# Substitutions in a minibinder against an EthD domain-containing protein

The target is an EthD domain-containing protein from Mycobacteriales, and the sequence used may represent one domain of it.

Target sequence: MARGMLIVESRPSSEDRRDEFDEWYVEVHMPEVLALDGFVSARRFRPLDGDGPYVSVYDMEGDDIGAIAKSMFAHARNGGFQMSDAMQFDPPPAMRVMELTTDLARAV

Starting binder, 64 residues: NGMEKLRAMGLEKKFDKAMKKILKISKGIKDPEMREVYILLWLQVHFPDFSHEEIDELLEAYLQ

The site on the target runs from a helix bearing F73, A76, R77 and N78, through loops containing M83, D85, F89, D90 and P92, to M95 on a strand. In the starting design, binder helix 3 lies along the hydrophobic part of this surface and helices 2 and 4 touch its margins. Binder K21 forms a salt bridge with target D90, while binder E36 and D56 pair with target R77.

Nothing here is measured in a laboratory: structures and outcomes alike are computed. Each candidate is made from and compared with the template, meaning the best design so far.

## 1. D56W

The predicted consequence of D56W is preserved binding. In helix 4, the aspartate forms a salt bridge with target R77. Tryptophan instead rests against that arginine and hydrogen-bonds to its backbone, which may compensate for the lost charge pairing. The starting design remains the template.

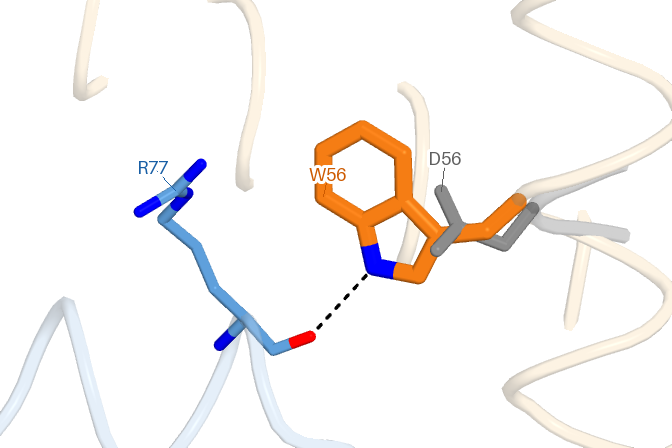
D56W beside target R77, with the old side chain in gray, the new one in orange and the target in blue. Each close-up shows one of several predicted models, with close polar atoms joined by dashes; only those that persist from model to model count as bonds in the text.

## 2. I25A/M34A

Variant I25A/M34A is annotated as affinity-preserving in the prediction. Shortening I25 in helix 2 removes its contact with target P92, whereas alanine at position 34 in helix 3 still reaches target F73. Neither large side chain appears essential here, and the substitutions are not kept.

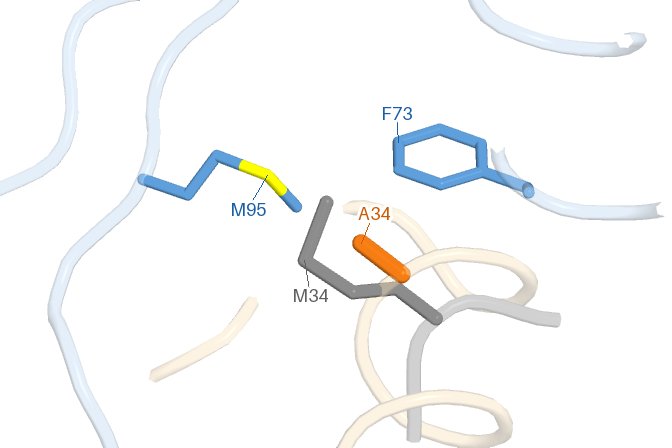
M34A with target F73 and M95.

## 3. V37A/H52P

Swapping in V37A/H52P is expected to leave a weaker binder. In the template, V37 in helix 3 touches target R77, while H52 in helix 4 hydrogen-bonds to the R77 backbone and lies against target N78 and G79. The candidate cannot be placed reliably on the target. Proline cannot donate a hydrogen bond and may distort the helix, but this pair does not separate its effect from that of V37A. The template stands.

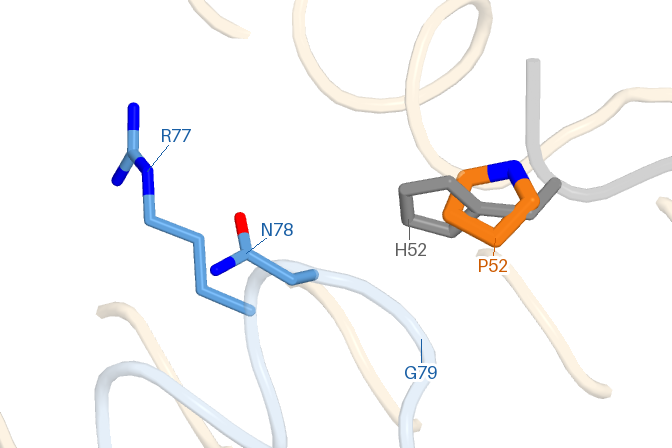
H52P with target R77, N78 and G79.

## 4. R7K

The computed consequence of R7K is essentially unchanged binding. Position 7 lies in helix 1, where neither arginine nor lysine makes a lasting contact with the target. The result suits an exchange that conserves charge away from the interface, and R7 stays.

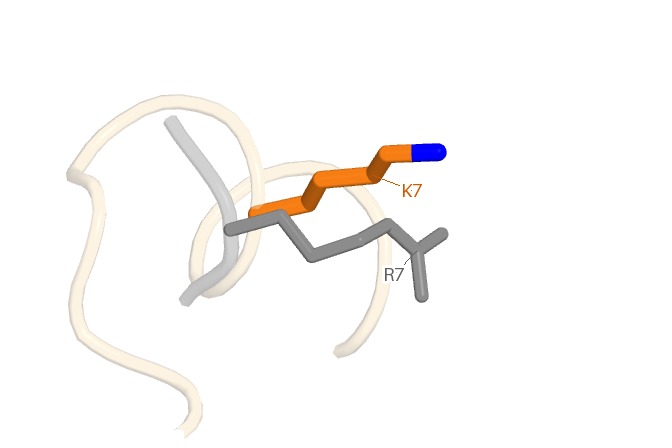
R7K, with no target residue near enough to be drawn.

## 5. L41Y/Q44M

Variant L41Y/Q44M is predicted to be affinity-preserving. In helix 3, tyrosine keeps the leucine's contacts with target M83 and F89, and also touches target A76 and hydrogen-bonds to its backbone. Binder V37 now meets A76 too. Q44 only grazes target F81, and methionine finds no stable partner. The added contacts bring no net benefit, so the pair is not adopted.

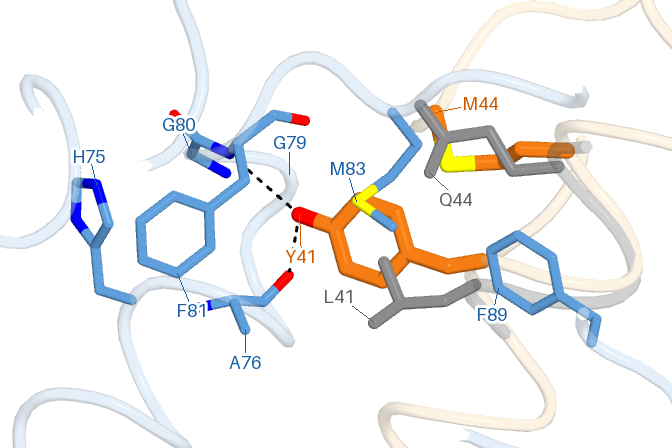
L41Y/Q44M with target residues including A76, F81, M83 and F89.

## 6. L40M

Swapping in L40M is predicted to make a stronger binder. Both side chains at this helix 3 position lie against target R77, and binder V45 gains a contact with target S84. The flexible, unbranched methionine may fit better along the arginine's aliphatic stem and let the helix settle toward the loop. L40M enters the template.

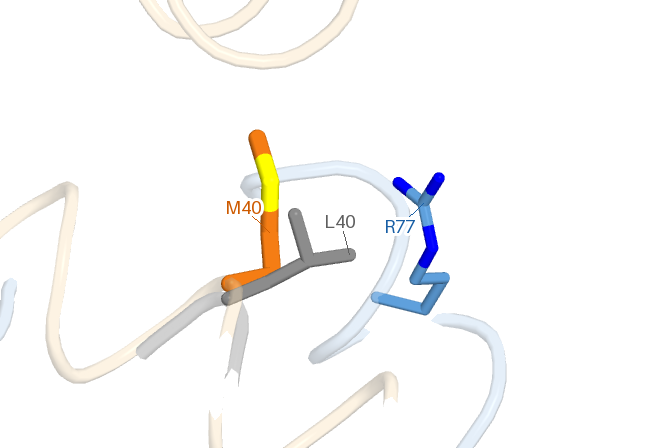
L40M with target R77.

## 7. D56L

The modelled consequence of D56L is weakened binding. Leucine touches target R77 but cannot form the aspartate's salt bridge, and binder V45 loses target S84. Tryptophan, tolerated here in the earlier template, offers a hydrogen bond to the target backbone that leucine cannot. Position 56 therefore seems to benefit from some polar interaction with R77, and D56 is retained.

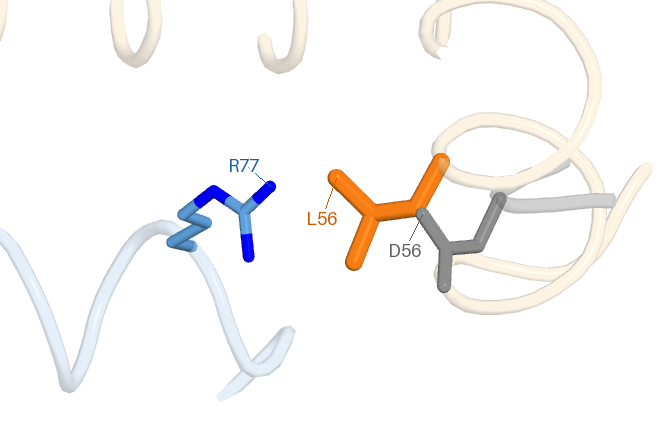
D56L with target R77.

## 8. I25T/M34A

Variant I25T/M34A is computed to be affinity-preserving. In this template, I25 touches target D90 and M34 touches target F73, and neither replacement maintains a contact. As with candidate 2, these positions appear to contribute little. The template is unchanged.

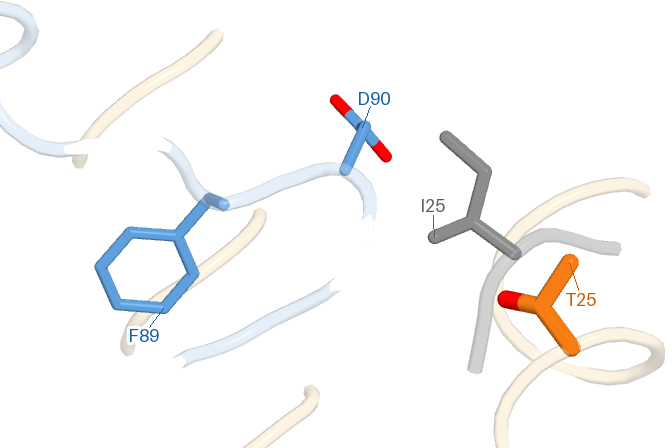
I25T with target F89 and D90.

## 9. L41Y

Swapping in L41Y alone is expected to give a weaker binder. Leucine here contacts target A76 and M83, to which tyrosine adds target F89 and a hydrogen bond to the A76 backbone. Binder K21 gains a salt bridge with target D90 and binder V37 reaches A76, but binder V45 loses target S84.

The larger ring may disturb the fit that accompanies M40, which would be consistent with its tolerance in candidate 5, where M40 is absent. That candidate also carries Q44M, so the explanation is tentative. L41 stays.

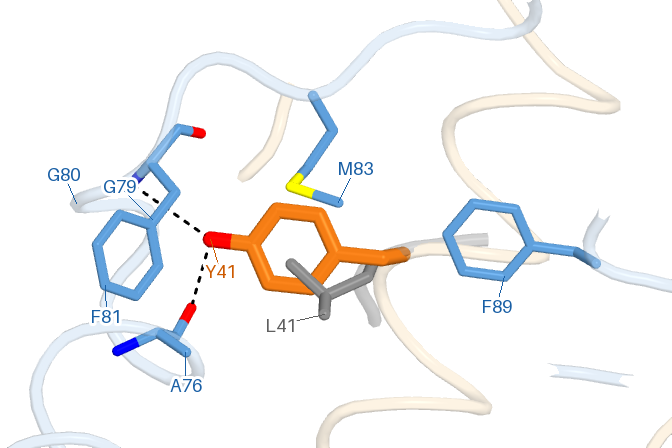
L41Y with target residues including A76, M83 and F89.

## 10. H52N

The predicted consequence of H52N is strengthened binding. In this template, histidine rests against target N78 and G79 without a steady hydrogen bond. Asparagine keeps those contacts and bonds to the N78 backbone, suggesting that its compact amide suits the exposed backbone at the end of the target helix. The template now carries L40M/H52N.

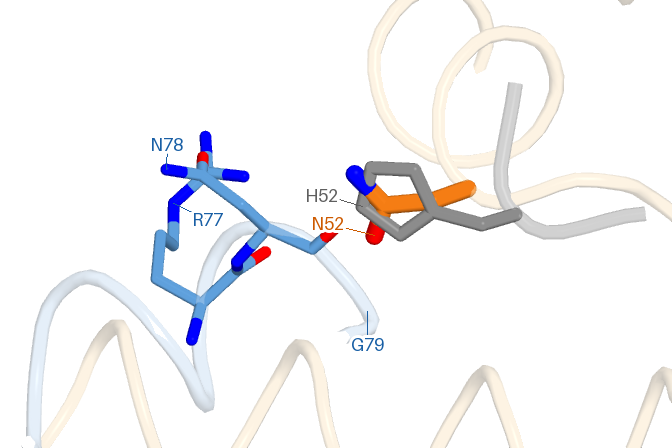
H52N with target R77, N78 and G79.

## 11. V37I

Variant V37I is annotated as affinity-preserving in the model. Isoleucine keeps the valine's contact with target F73 and extends to target R77, while binder M34 loses target M95. The gain and loss may offset each other, and the substitution is not kept.

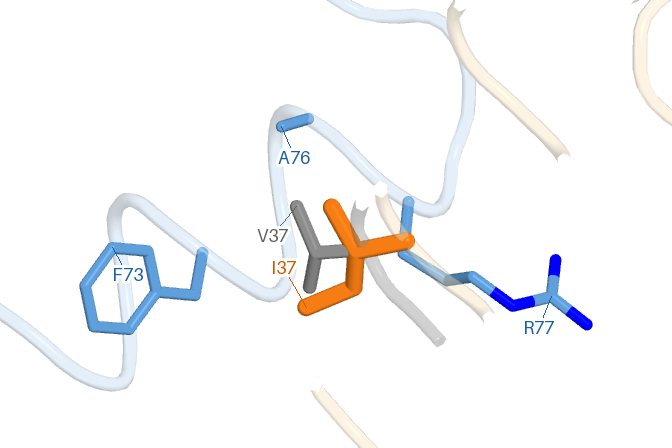
V37I with target F73, A76 and R77.

## 12. N52D

Swapping in N52D is predicted to leave a far weaker binder. Asparagine hydrogen-bonds to the backbone of target N78 and touches N78 and G79, whereas the aspartate variant has no dependable bound structure. Aspartate is similar in shape but charged and unable to donate a side-chain hydrogen bond, so it probably sits poorly near backbone carbonyls. The template keeps N52.

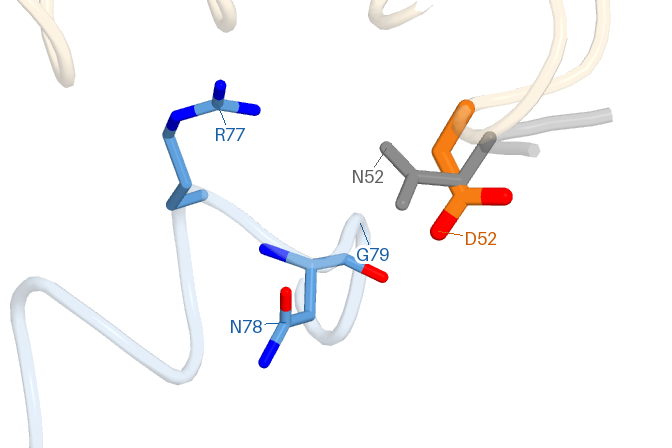
N52D with target R77, N78 and G79.

## 13. E36W/Y38K

The computed consequence of E36W/Y38K is greatly weakened binding. In the template's helix 3, E36 lies against target R77 and forms a salt bridge with it, and Y38 covers target P92 and P93. The candidate's placement is too uncertain to assign contacts. Losing the charge pair could be responsible, as could putting lysine against nonpolar proline rings, and the effects cannot be separated. Neither substitution is kept.

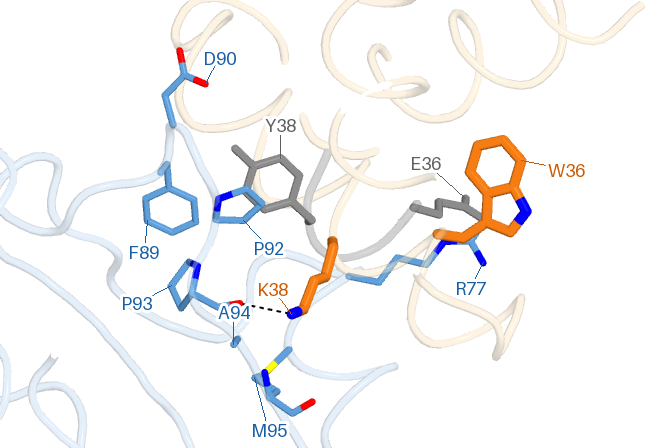
E36W/Y38K with target residues including R77, P92, P93 and M95.

## 14. E33R

Variant E33R is predicted to be affinity-preserving. Glutamate at this helix 3 position forms a salt bridge with target K70, and arginine puts a like charge near that lysine. Tolerance of the reversal suggests that the bridge is worth little, perhaps because water screens the charges. The template stays as it is.

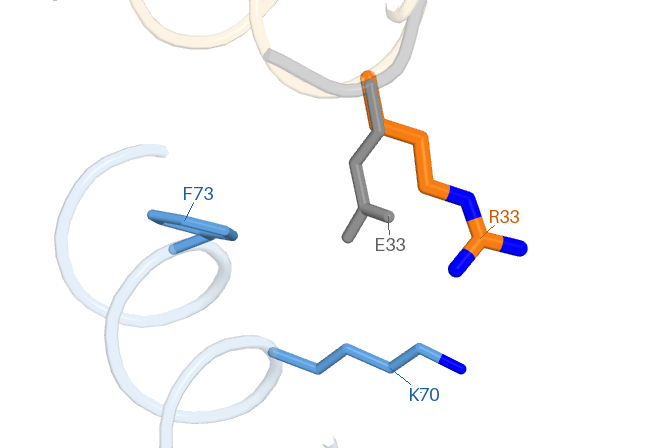
E33R with target K70 and F73.

## 15. I25M/V45K

Swapping in I25M/V45K is expected to leave a much weaker binder. In the template, I25 touches target D90, and V45 in helix 3 nestles against target M83, S84 and D85. No reliable complex emerges for the candidate. Position 25 tolerates other substitutions, so suspicion falls on fitting a long, charged lysine into the valine's space, although neither change is tested alone. The pair is discarded.

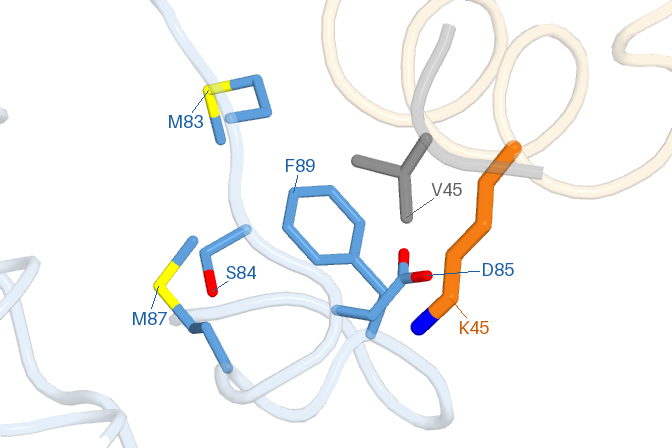
V45K with target M83, S84, D85, M87 and F89.

## 16. V37A/N52H

The modelled consequence of V37A/N52H is strengthened binding. Alanine retains the valine's contact with target F73. The restored histidine still touches target N78 and G79, but hydrogen-bonds to the backbone of target R77 instead of N78. Binder W42 gains hydrogen bonds to the target F89 backbone and to target D90, against which it also rests. Binder I25, I29 and E36 lose their packing against target D90, P92 and R77, respectively.

The candidate differs from the template of candidate 6 only by V37A, so alanine appears helpful alongside H52, perhaps by letting helix 3 reseat. This also points to proline as the likelier problem in candidate 3. Both substitutions are carried forward.

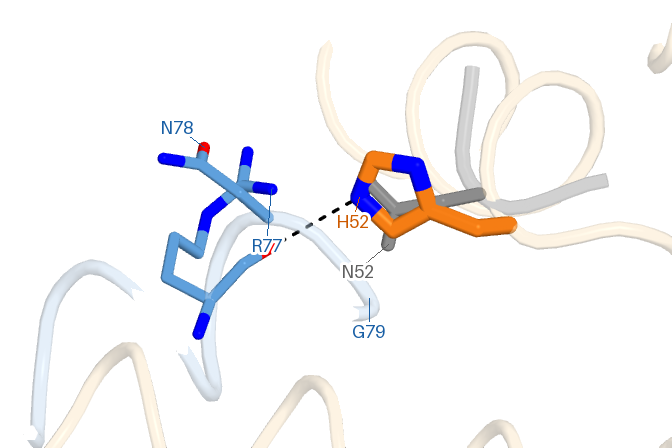
N52H with target R77, N78 and G79.

## 17. E33A/I39F

Variant E33A/I39F is annotated as strongly affinity-enhancing in the prediction. Alanine keeps the glutamate's contact with target F73 but gives up target K70, including the salt bridge. Position 39, also in helix 3, has no persistent target contact before or after. Binder I25 and I29 regain target D90 and P92. Binder Y38 leaves target P93 and M95, moving its hydrogen bond from the backbone of P93 to that of target F89.

These contacts do not readily explain so large a gain. Alanine may stabilize the helix and phenylalanine may alter the binder's internal packing, but neither can be credited alone. Both enter the template.

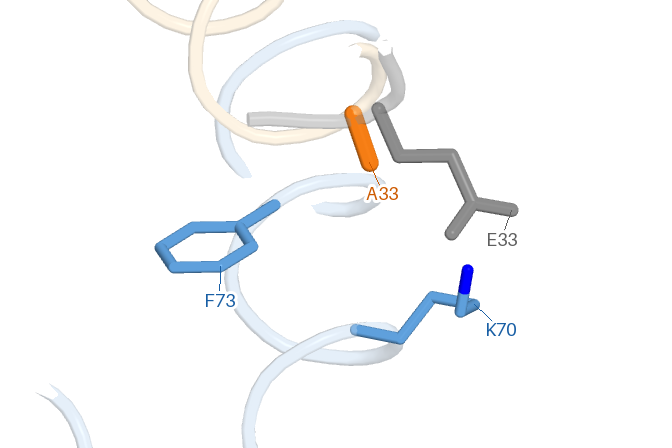
E33A with target K70 and F73.

## 18. L41I

Swapping in L41I is predicted to leave an about equally good binder. Isoleucine keeps target M83 and F89 but no longer reaches target A76. Binder Q44 loses its hydrogen bond to the target F81 backbone, and binder V45 loses M83. An aliphatic side chain of the same size seems sufficient despite these losses. The template retains L41.

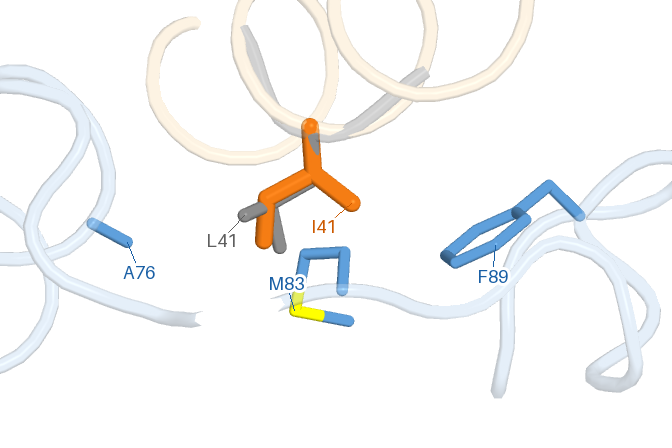
L41I with target A76, M83 and F89.

## Final design and target preferences

The best design is candidate 17, which differs from the start by E33A/V37A/I39F/L40M. It is predicted to bind far better than the starting design, and its interface is modelled with confidence.

Final sequence: NGMEKLRAMGLEKKFDKAMKKILKISKGIKDPAMREAYFMLWLQVHFPDFSHEEIDELLEAYLQ

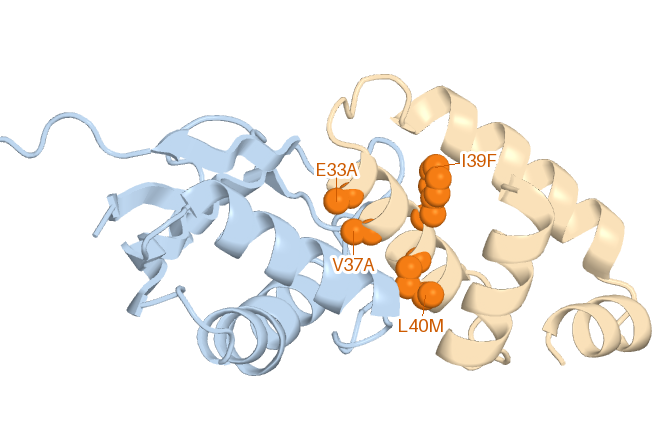
The final complex, with the target in pale blue, the binder in pale orange and the side chains that differ from the start as orange spheres.

The predictions favor a binder whose helix 3 presents a largely hydrophobic face to target A76, M83, F89 and P92. Binder Y38 and W42 combine aromatic packing with hydrogen bonds to the target F89 backbone and D90, respectively. Position 41 suits leucine or isoleucine, and valine fits at 45. Near target F73, the best design has alanine at 33 and 37, although the benefit of A33 is not separated from that of F39.

Around target R77, the predictions favor methionine at binder position 40, flanked by the acidic E36, D56 and E60. Position 52 suits a neutral hydrogen-bond donor facing the target backbone, either histidine or asparagine depending on the surrounding design. Binder positions 7, 25 and 34 tolerate some change, and a salt bridge to target K70 appears dispensable.

The predictions disfavor aspartate at binder position 52, leucine at 56 and, alongside M40, tyrosine at 41. Proline at 52, lysine at 38 or 45 and tryptophan at 36 are also best avoided, though the evidence against each comes only from paired substitutions.